Biochemist: How does a nanobody grip a surface where oily side chains lie among charged ones, without burying polar groups that have no partner? That is the problem on the FeS assembly SUF system protein from Limosilactobacillus pontis.

The target sequence is MNEVRQDGQIVDQIIKALQGVVDPELGIDLVNLGLIYGIDMTIDGTVTVTMTLTTMGCPITDVLRQMIETAIRKVNGVCRVRVDVVWEPAWTPARMSRLAKITLGYHG

The starting nanobody, numbered sequentially, is QVQLQESGGGTVQPGGSLKLSCSAAPETFSRLNGVGWFRQAPGQEREFVAGIELSDGSTYYADSVKGRFTISRDNAMNAVYLQMNSVKAEDTAVYYCAASPLIPREFTEKNFYYWGQGTQVTVSS

The predicted pose of the binder on its target:
Amino acid sequence: MNEVRQDGQIVDQIIKALQGVVDPELGIDLVNLGLIYGIDMTIDGTVTVTMTLTTMGCPITDVLRQMIETAIRKVNGVCRVRVDVVWEPAWTPARMSRLAKITLGYHG
Amino acid sequence: QVQLQESGGGTVQPGGSLKLSCSAAPETFSRLNGVGWFRQAPGQEREFVAGIELSDGSTYYADSVKGRFTISRDNAMNAVYLQMNSVKAEDTAVYYCAASPLIPREFTEKNFYYWGQGTQVTVSS
């Protein structure tokens, strides 16, 4: 079985990299938007990011995939990046960080 | 490295109460968005017990503990607690605190990236 429980330091580095990936329509990074559902890493250095989008059929999906791959490849120990887009559970504004909610005009 | 510190385990009589605590350094705790308690009895798979989303305070419970256990947080103490009431023999297990910097999609083991070493709870008469 190639499943590996992630080192917390590597997960922190991947999250920091994803905080540099900004949704070009909303101007907020993917972590603060609550779009990242999970991060998995295998022993061979394959990182899988499980994420969603705010609407199905988002026209910038391929651009986001490329931005994510580029950002995560810079993390030491990462060899391959996969991005899995899922639709369950559906994204809601409740998943946004407090900062993102304030920036977009949601009140907490 | 992220370190979760569990405390409060021990021996308790059936029907009794016990409070487990899970804490982390302030900088670590401020980055967490999900905390859960899991348990593993001898010869069994690890199972979910209770969880909390730190972003909005939403709580979740396994059916086997609903109405008996309460998960809560204290942001000033950088801690999450599991209040165990009306304990039963089947609650005997090693209890693990688990945490995630992401809001967990589901409260399952794969969605938690930081784990404590476990604290033993033994329910015996």
């Amino acid at each position: 079985m190639n499943e590996v429980r992630q080192d917390g330091q590597i997960v922190d580095q991947i999250i920091k990299a994803l905080q540099g990936v900004v949704d070009p329509e909303l101007g907020i990074d993917l972590v603060n938007l609550g779009l990242i559902y999970g991060i998995d890493m295998t022993i061979d250095g394959t990182v899988t990011v499980t994420m969603t989008l705010t609407t199905m059929g988002c026209p910038i999906t391929d651009v986001l995939r490329q931005m994510i791959e580029t950002a995560i490849r810079k993390v030491n120990g990462v060899c391959r990046v996969r991005v899995d887009v899922v639709w369950e559970p559906a994204w809601t504004p409740a998943r946004m960080s407090r900062l993102a909610k304030i920036t977009l005009g949601y009140h907490g | 490295q992220v370190q979760l510190q569990e405390s409060g385990g021990g021996t308790v009589q059936p029907g009794g109460s016990l409070k487990l605590s899970c804490s982390a350094a302030p900088e670590t705790f401020s980055r967490l968005n999900g905390v859960g308690w899991f348990r593993q009895a001898p010869g069994q798979e690890r199972e979910f017990v209770a969880g909390i989303e730190l972003s909005d305070g939403s709580t979740y419970y396994a059916d086997s503990v609903k109405g008996r256990f309460t998960i809560s947080r204290d942001n000033a103490m950088n801690a999450v607690y599991l209040q165990m009431n009306s304990v039963k023999a089947e609650d005997t297990a090693v209890y693990y605190c688990a945490a995630s910097p992401l809001i967990p999609r589901e409260f399952t083991e794969k969605n938690f990236y930081y784990w404590g070493q476990g604290t033993q709870v033994t329910v015996s008469s």

Structural biologist: The structures and binding effects here are all computed, and none of these nanobodies has been made or assayed. Initially, the binder's CDR3 loop makes most of the contacts.

Biochemist: Take L102Q, I103W and R105F together, all in CDR3. What do the original residues touch?

Structural biologist: Leu102 rests against the target's Ile15, Ile36, Gly38 and Ile39, and Ile103 against its Arg95. Arg105 meets Tyr37, Val86 and Pro89 and hydrogen-bonds to the Glu88 backbone. The variant is a large predicted loss, with no reliable pose. A polar amide among isoleucines may be costly, as may tryptophan's bulk, but their effects cannot be separated.

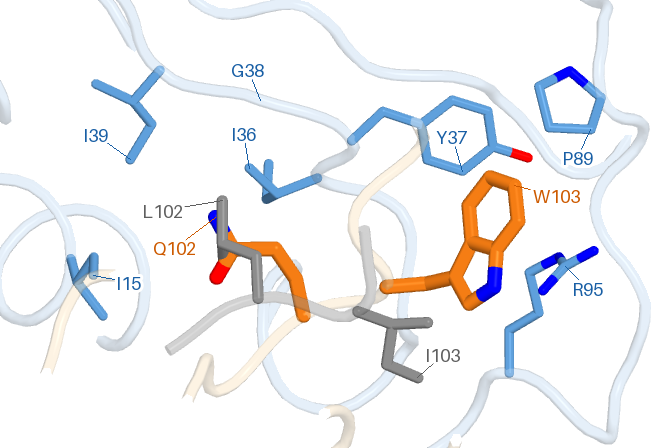
L102Q and I103W near Ile15, Ile36, Ile39 and Arg95, with old side chains gray, new ones orange and target residues blue. Here and below, any dashes link polar atoms that lie close in one sampled model; the discussion ignores those that don't recur across predictions.

Biochemist: What about R31G, in CDR1?

Structural biologist: Arg31 has no persistent target contact, and predicted binding is essentially unchanged. Glycine makes none either, while framework Trp115 loses touch with the target's Arg5. The arginine seems dispensable here, but the starting sequence remains the working design.

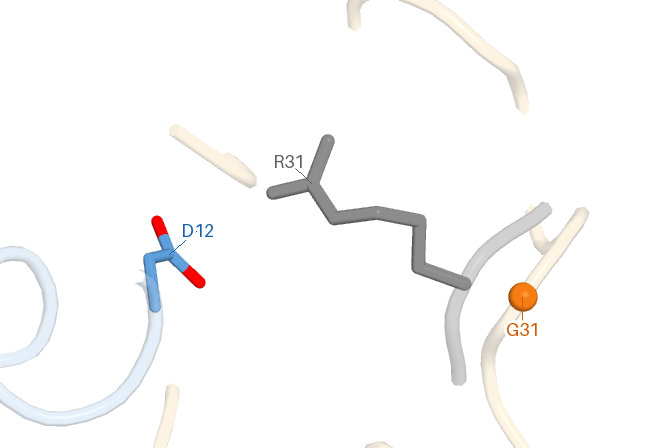
R31G with the target's Asp12.

Biochemist: And K110N, in CDR3?

Structural biologist: Lys110 only grazes the target's Asp40. The replacement is predicted to be harmless, though no help, and is not kept. Asparagine finds no lasting partner, suggesting that little depends on that charge.

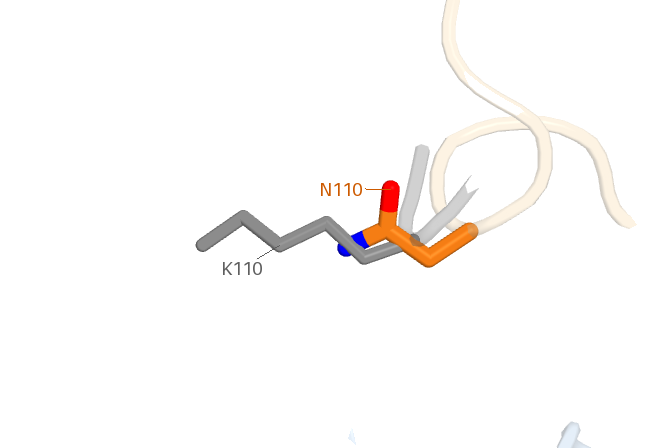
K110N, with no target residue close enough to draw.

Biochemist: Y113G removes a CDR3 ring. What does it contact?

Structural biologist: Tyr113 lies against the target's Gln6, Val11 and Ile39 and hydrogen-bonds to the Ile39 backbone. Predicted affinity decreases sharply, and no convincing pose emerges. Glycine probably leaves that nonpolar surface uncovered and may loosen the loop.

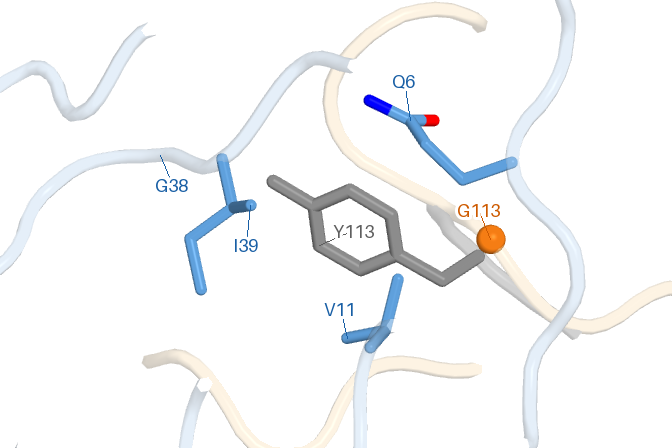
Y113G laid onto the earlier pose, near the target's Gln6, Val11 and Ile39.

Biochemist: Suppose Y113W puts a bigger ring against those same residues.

Structural biologist: It scores far below the working design, with no dependable placement. Aromatic character alone seems insufficient: the indole may be too wide, and it cannot put a donor where tyrosine's hydroxyl sits.

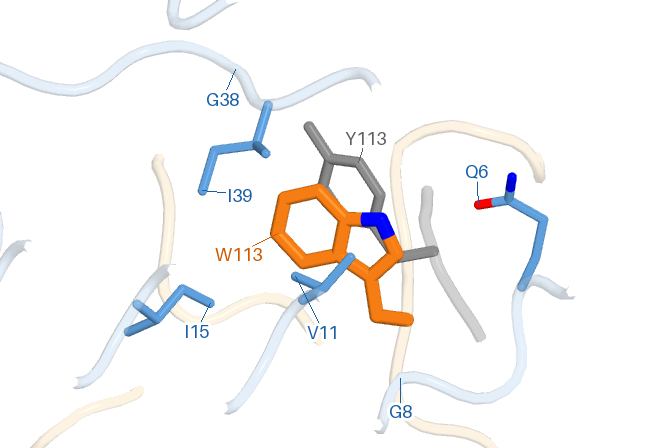
Y113W near the target's Val11, Ile15 and Ile39.

Biochemist: How does L102P fare, given leucine's contacts with Gly38 and three target isoleucines?

Structural biologist: Predicted binding stays about level, so leucine remains. The pose shifts and proline touches only Ile36. The binder's Ile103 gains a backbone hydrogen bond to the target's Arg95, while Trp115 leaves Arg5. A compact nonpolar residue apparently suffices, perhaps because the new bond compensates.

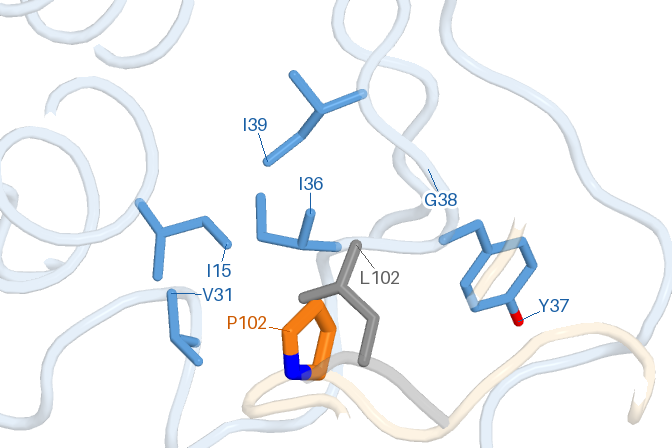
L102P near the target's Ile15, Ile36 and Ile39.

Biochemist: What happens with R105I alone?

Structural biologist: Arg105 has its bond to the Glu88 backbone and its contacts with Tyr37, Val86 and Pro89. Replacing it is a predicted gain, and this becomes the working design. Isoleucine keeps Tyr37 and Pro89, and the backbone bond between Ile103 and the target's Arg95 appears. Those two rings probably suit a short hydrocarbon better than a flexible, charged chain.

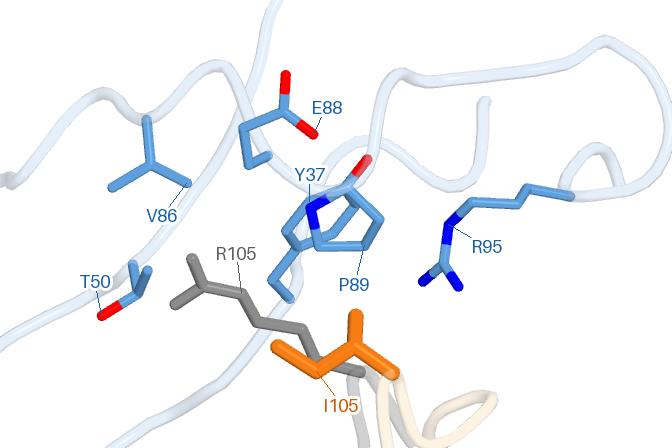
R105I near the target's Tyr37, Glu88 and Pro89.

Biochemist: From there, consider L102N, I105R and K110L together.

Structural biologist: Leu102 now touches the target's Ile36, Ile105 touches Tyr37 and Pro89, and Lys110 has no regular partner. The combination is predicted to be very harmful, and the pose is uncertain. It undoes the preceding gain and again puts an amide at 102, which I suspect is unwelcome, though no single replacement can be blamed.

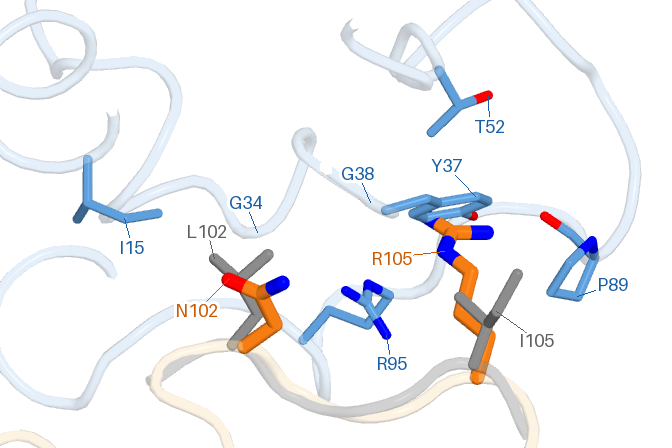
L102N and I105R laid onto the earlier pose, near the target's Ile15, Tyr37 and Pro89.

Biochemist: What if Y113F removes just the hydroxyl?

Structural biologist: Tyr113 currently meets the target's Val11 and Ile39, still bonding to the latter's backbone. Predicted binding is reduced. Phenylalanine retains Val11 but loses both interactions with Ile39, so the hydroxyl likely helps seat the ring.

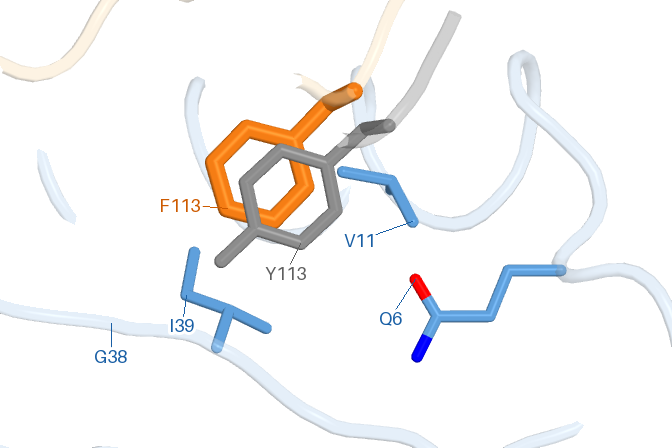
Y113F near the target's Val11 and Ile39.

Biochemist: And its CDR3 neighbour, with F112R?

Structural biologist: Phe112 just brushes the target's Arg5. The result is a large predicted loss, without a trustworthy pose. So faint a contact does not explain that; the ring may support the loop itself, or the added charge may repel Arg5.

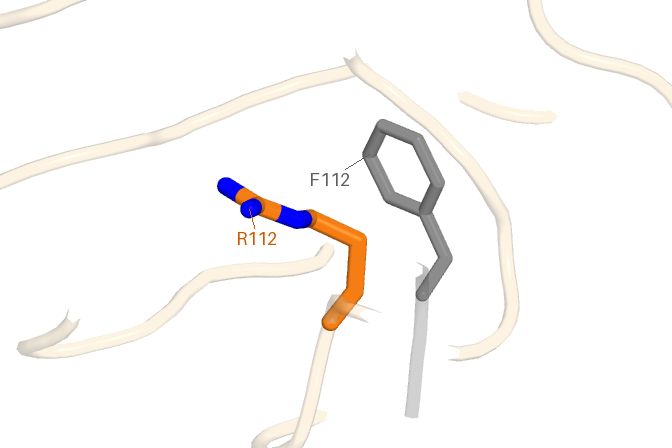
F112R, with no target residue near enough to show.

Biochemist: Y113M offers the target's Val11 and Ile39 a flexible chain in place of tyrosine. What follows?

Structural biologist: Predicted affinity decreases steeply, and the binder finds no clear position. Methionine is nonpolar but lacks both ring and hydroxyl. Taken with the other replacements here, that suggests tyrosine's shape and hydrogen bonding both matter.

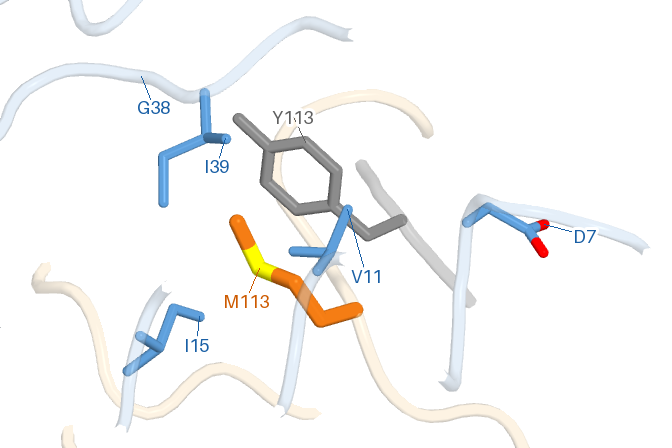
Y113M near the target's Val11, Ile15 and Ile39.

Biochemist: What about Y114Q, also in CDR3?

Structural biologist: Tyr114 hydrogen-bonds to the target's Asp12. The variant scores below the working design. Glutamine keeps that bond, and the binder's Ser55 and Ile103 pick up Ser97 and Met96 respectively, but a salt bridge that Arg31 now makes with Asp12 disappears. The ring may help organize this edge of the interface.

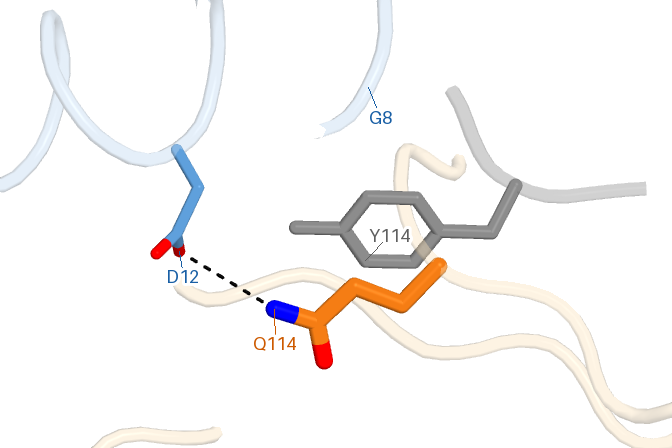
Y114Q with the target's Gly8 and Asp12.

Biochemist: S100T adds a methyl group in CDR3. Does the serine touch the target?

Structural biologist: Not consistently. The replacement is predicted to be helpful and joins the working design. Threonine makes no stable contact either, but Arg31 now reaches the target's Lys16, Ile103 its Ser97, and Tyr113 its Ile15. The effect looks indirect, with the branched side chain perhaps steadying the loop.

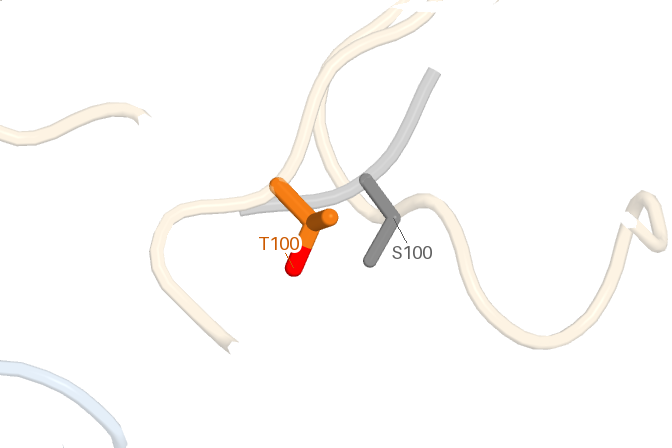
S100T, with no target residue within drawing range.

Biochemist: How about S30I and N33L in CDR1, together with I103A?

Structural biologist: Ser30 has no lasting contact, and Asn33 skims the target's Ser97. Ile103 touches Gly34, Arg95 and Ser97, with its backbone bond to Arg95. Predicted affinity increases, and all three are carried forward.

The pose shifts. Ile30 lies against the target's Arg98 and Leu99, forming backbone-to-backbone hydrogen bonds with them, and Leu33 meets Ser97. Ala103 sits against Gly34 and Tyr37 and pairs its backbone with that of Ile36. The binder's Arg31 trades Asp12 and the like-charged Lys16 for Leu99, while Ser55 in CDR2 gains Arg95 and a backbone hydrogen bond to Lys101. A smaller residue at 103 may let the loop settle closer as CDR1 engages, but the credit belongs to the set.

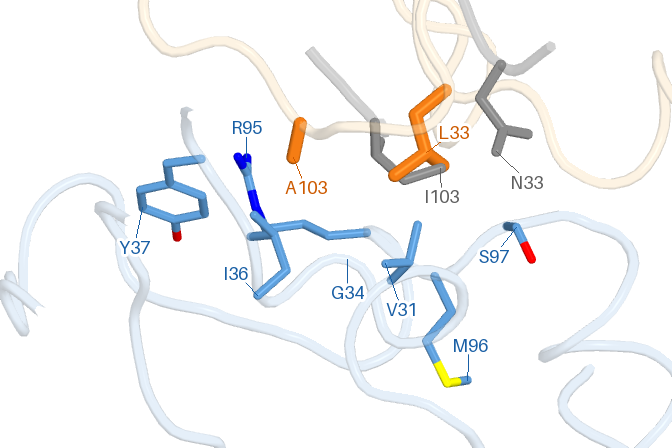
I103A and N33L near the target's Gly34, Ile36, Tyr37 and Ser97.

Biochemist: With Arg31 against the target's Leu99, what does R31S do?

Structural biologist: Predicted binding is about the same, so arginine stays. Serine gives up Leu99 and hydrogen-bonds to the target's Asn32, plausibly an even exchange.

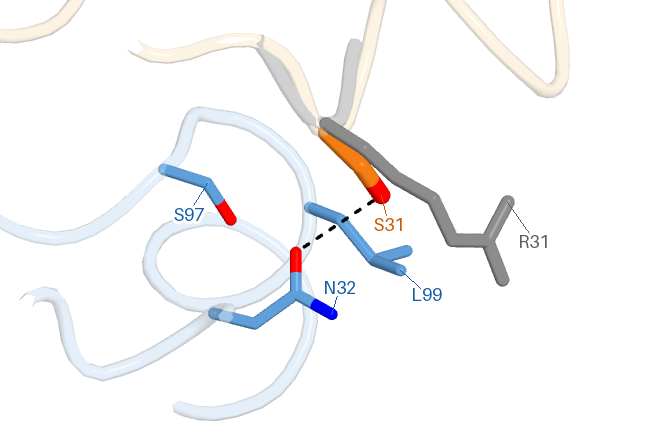
R31S near the target's Asn32, Ser97 and Leu99.

Biochemist: And R31I, against that same leucine?

Structural biologist: It scores level with the working design and is not adopted. Isoleucine preserves the Leu99 contact, so the positive charge seems unnecessary.

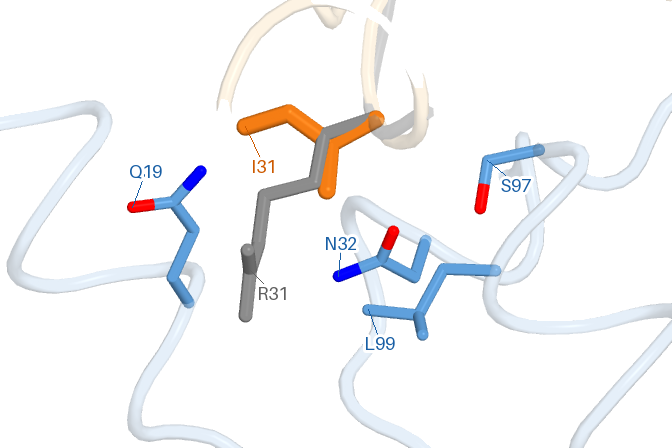
R31I near the target's Gln19, Asn32 and Leu99.

Biochemist: Which design comes out best?

Structural biologist: The one carrying S30I, N33L, S100T, I103A and R105I. Its predicted binding is greatly improved over the start, and its interface is modelled with confidence.

Its sequence is QVQLQESGGGTVQPGGSLKLSCSAAPETFIRLLGVGWFRQAPGQEREFVAGIELSDGSTYYADSVKGRFTISRDNAMNAVYLQMNSVKAEDTAVYYCAATPLAPIEFTEKNFYYWGQGTQVTVSS

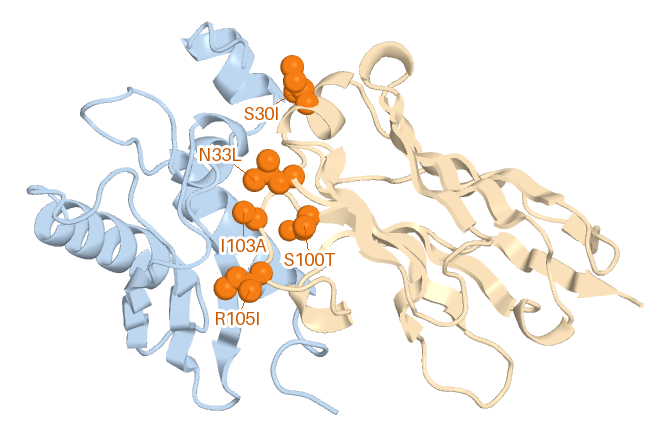
The final complex, with the target pale blue, the binder pale orange and the side chains changed from the start as orange spheres.

Biochemist: So what does this target want from a binder?

Structural biologist: The predictions favor nonpolar CDR3 contacts: Pro101 against the target's Ile15, Leu102 against Ile36, Gly38 and Ile39, and Ile105 against Tyr37. They favor tyrosine at 113, beside Val11 and Ile15, although its bond to Ile39 is absent from the final model. Tyr114 supplies a hydrogen bond to Asp12, while Thr100 and Phe112 may support the loop. As a group, a small Ala103 and nonpolar Ile30 and Leu33 are favored, with backbone pairing to Ile36, Arg98 and Leu99.

Position 31 is permissive. Lys110 ends up in a salt bridge with the target's Asp40, though it seemed dispensable earlier. The predictions argue against glycine, tryptophan, methionine or phenylalanine at 113, arginine at 112 or 105, glutamine at 114 and, more tentatively, polar amides at 102.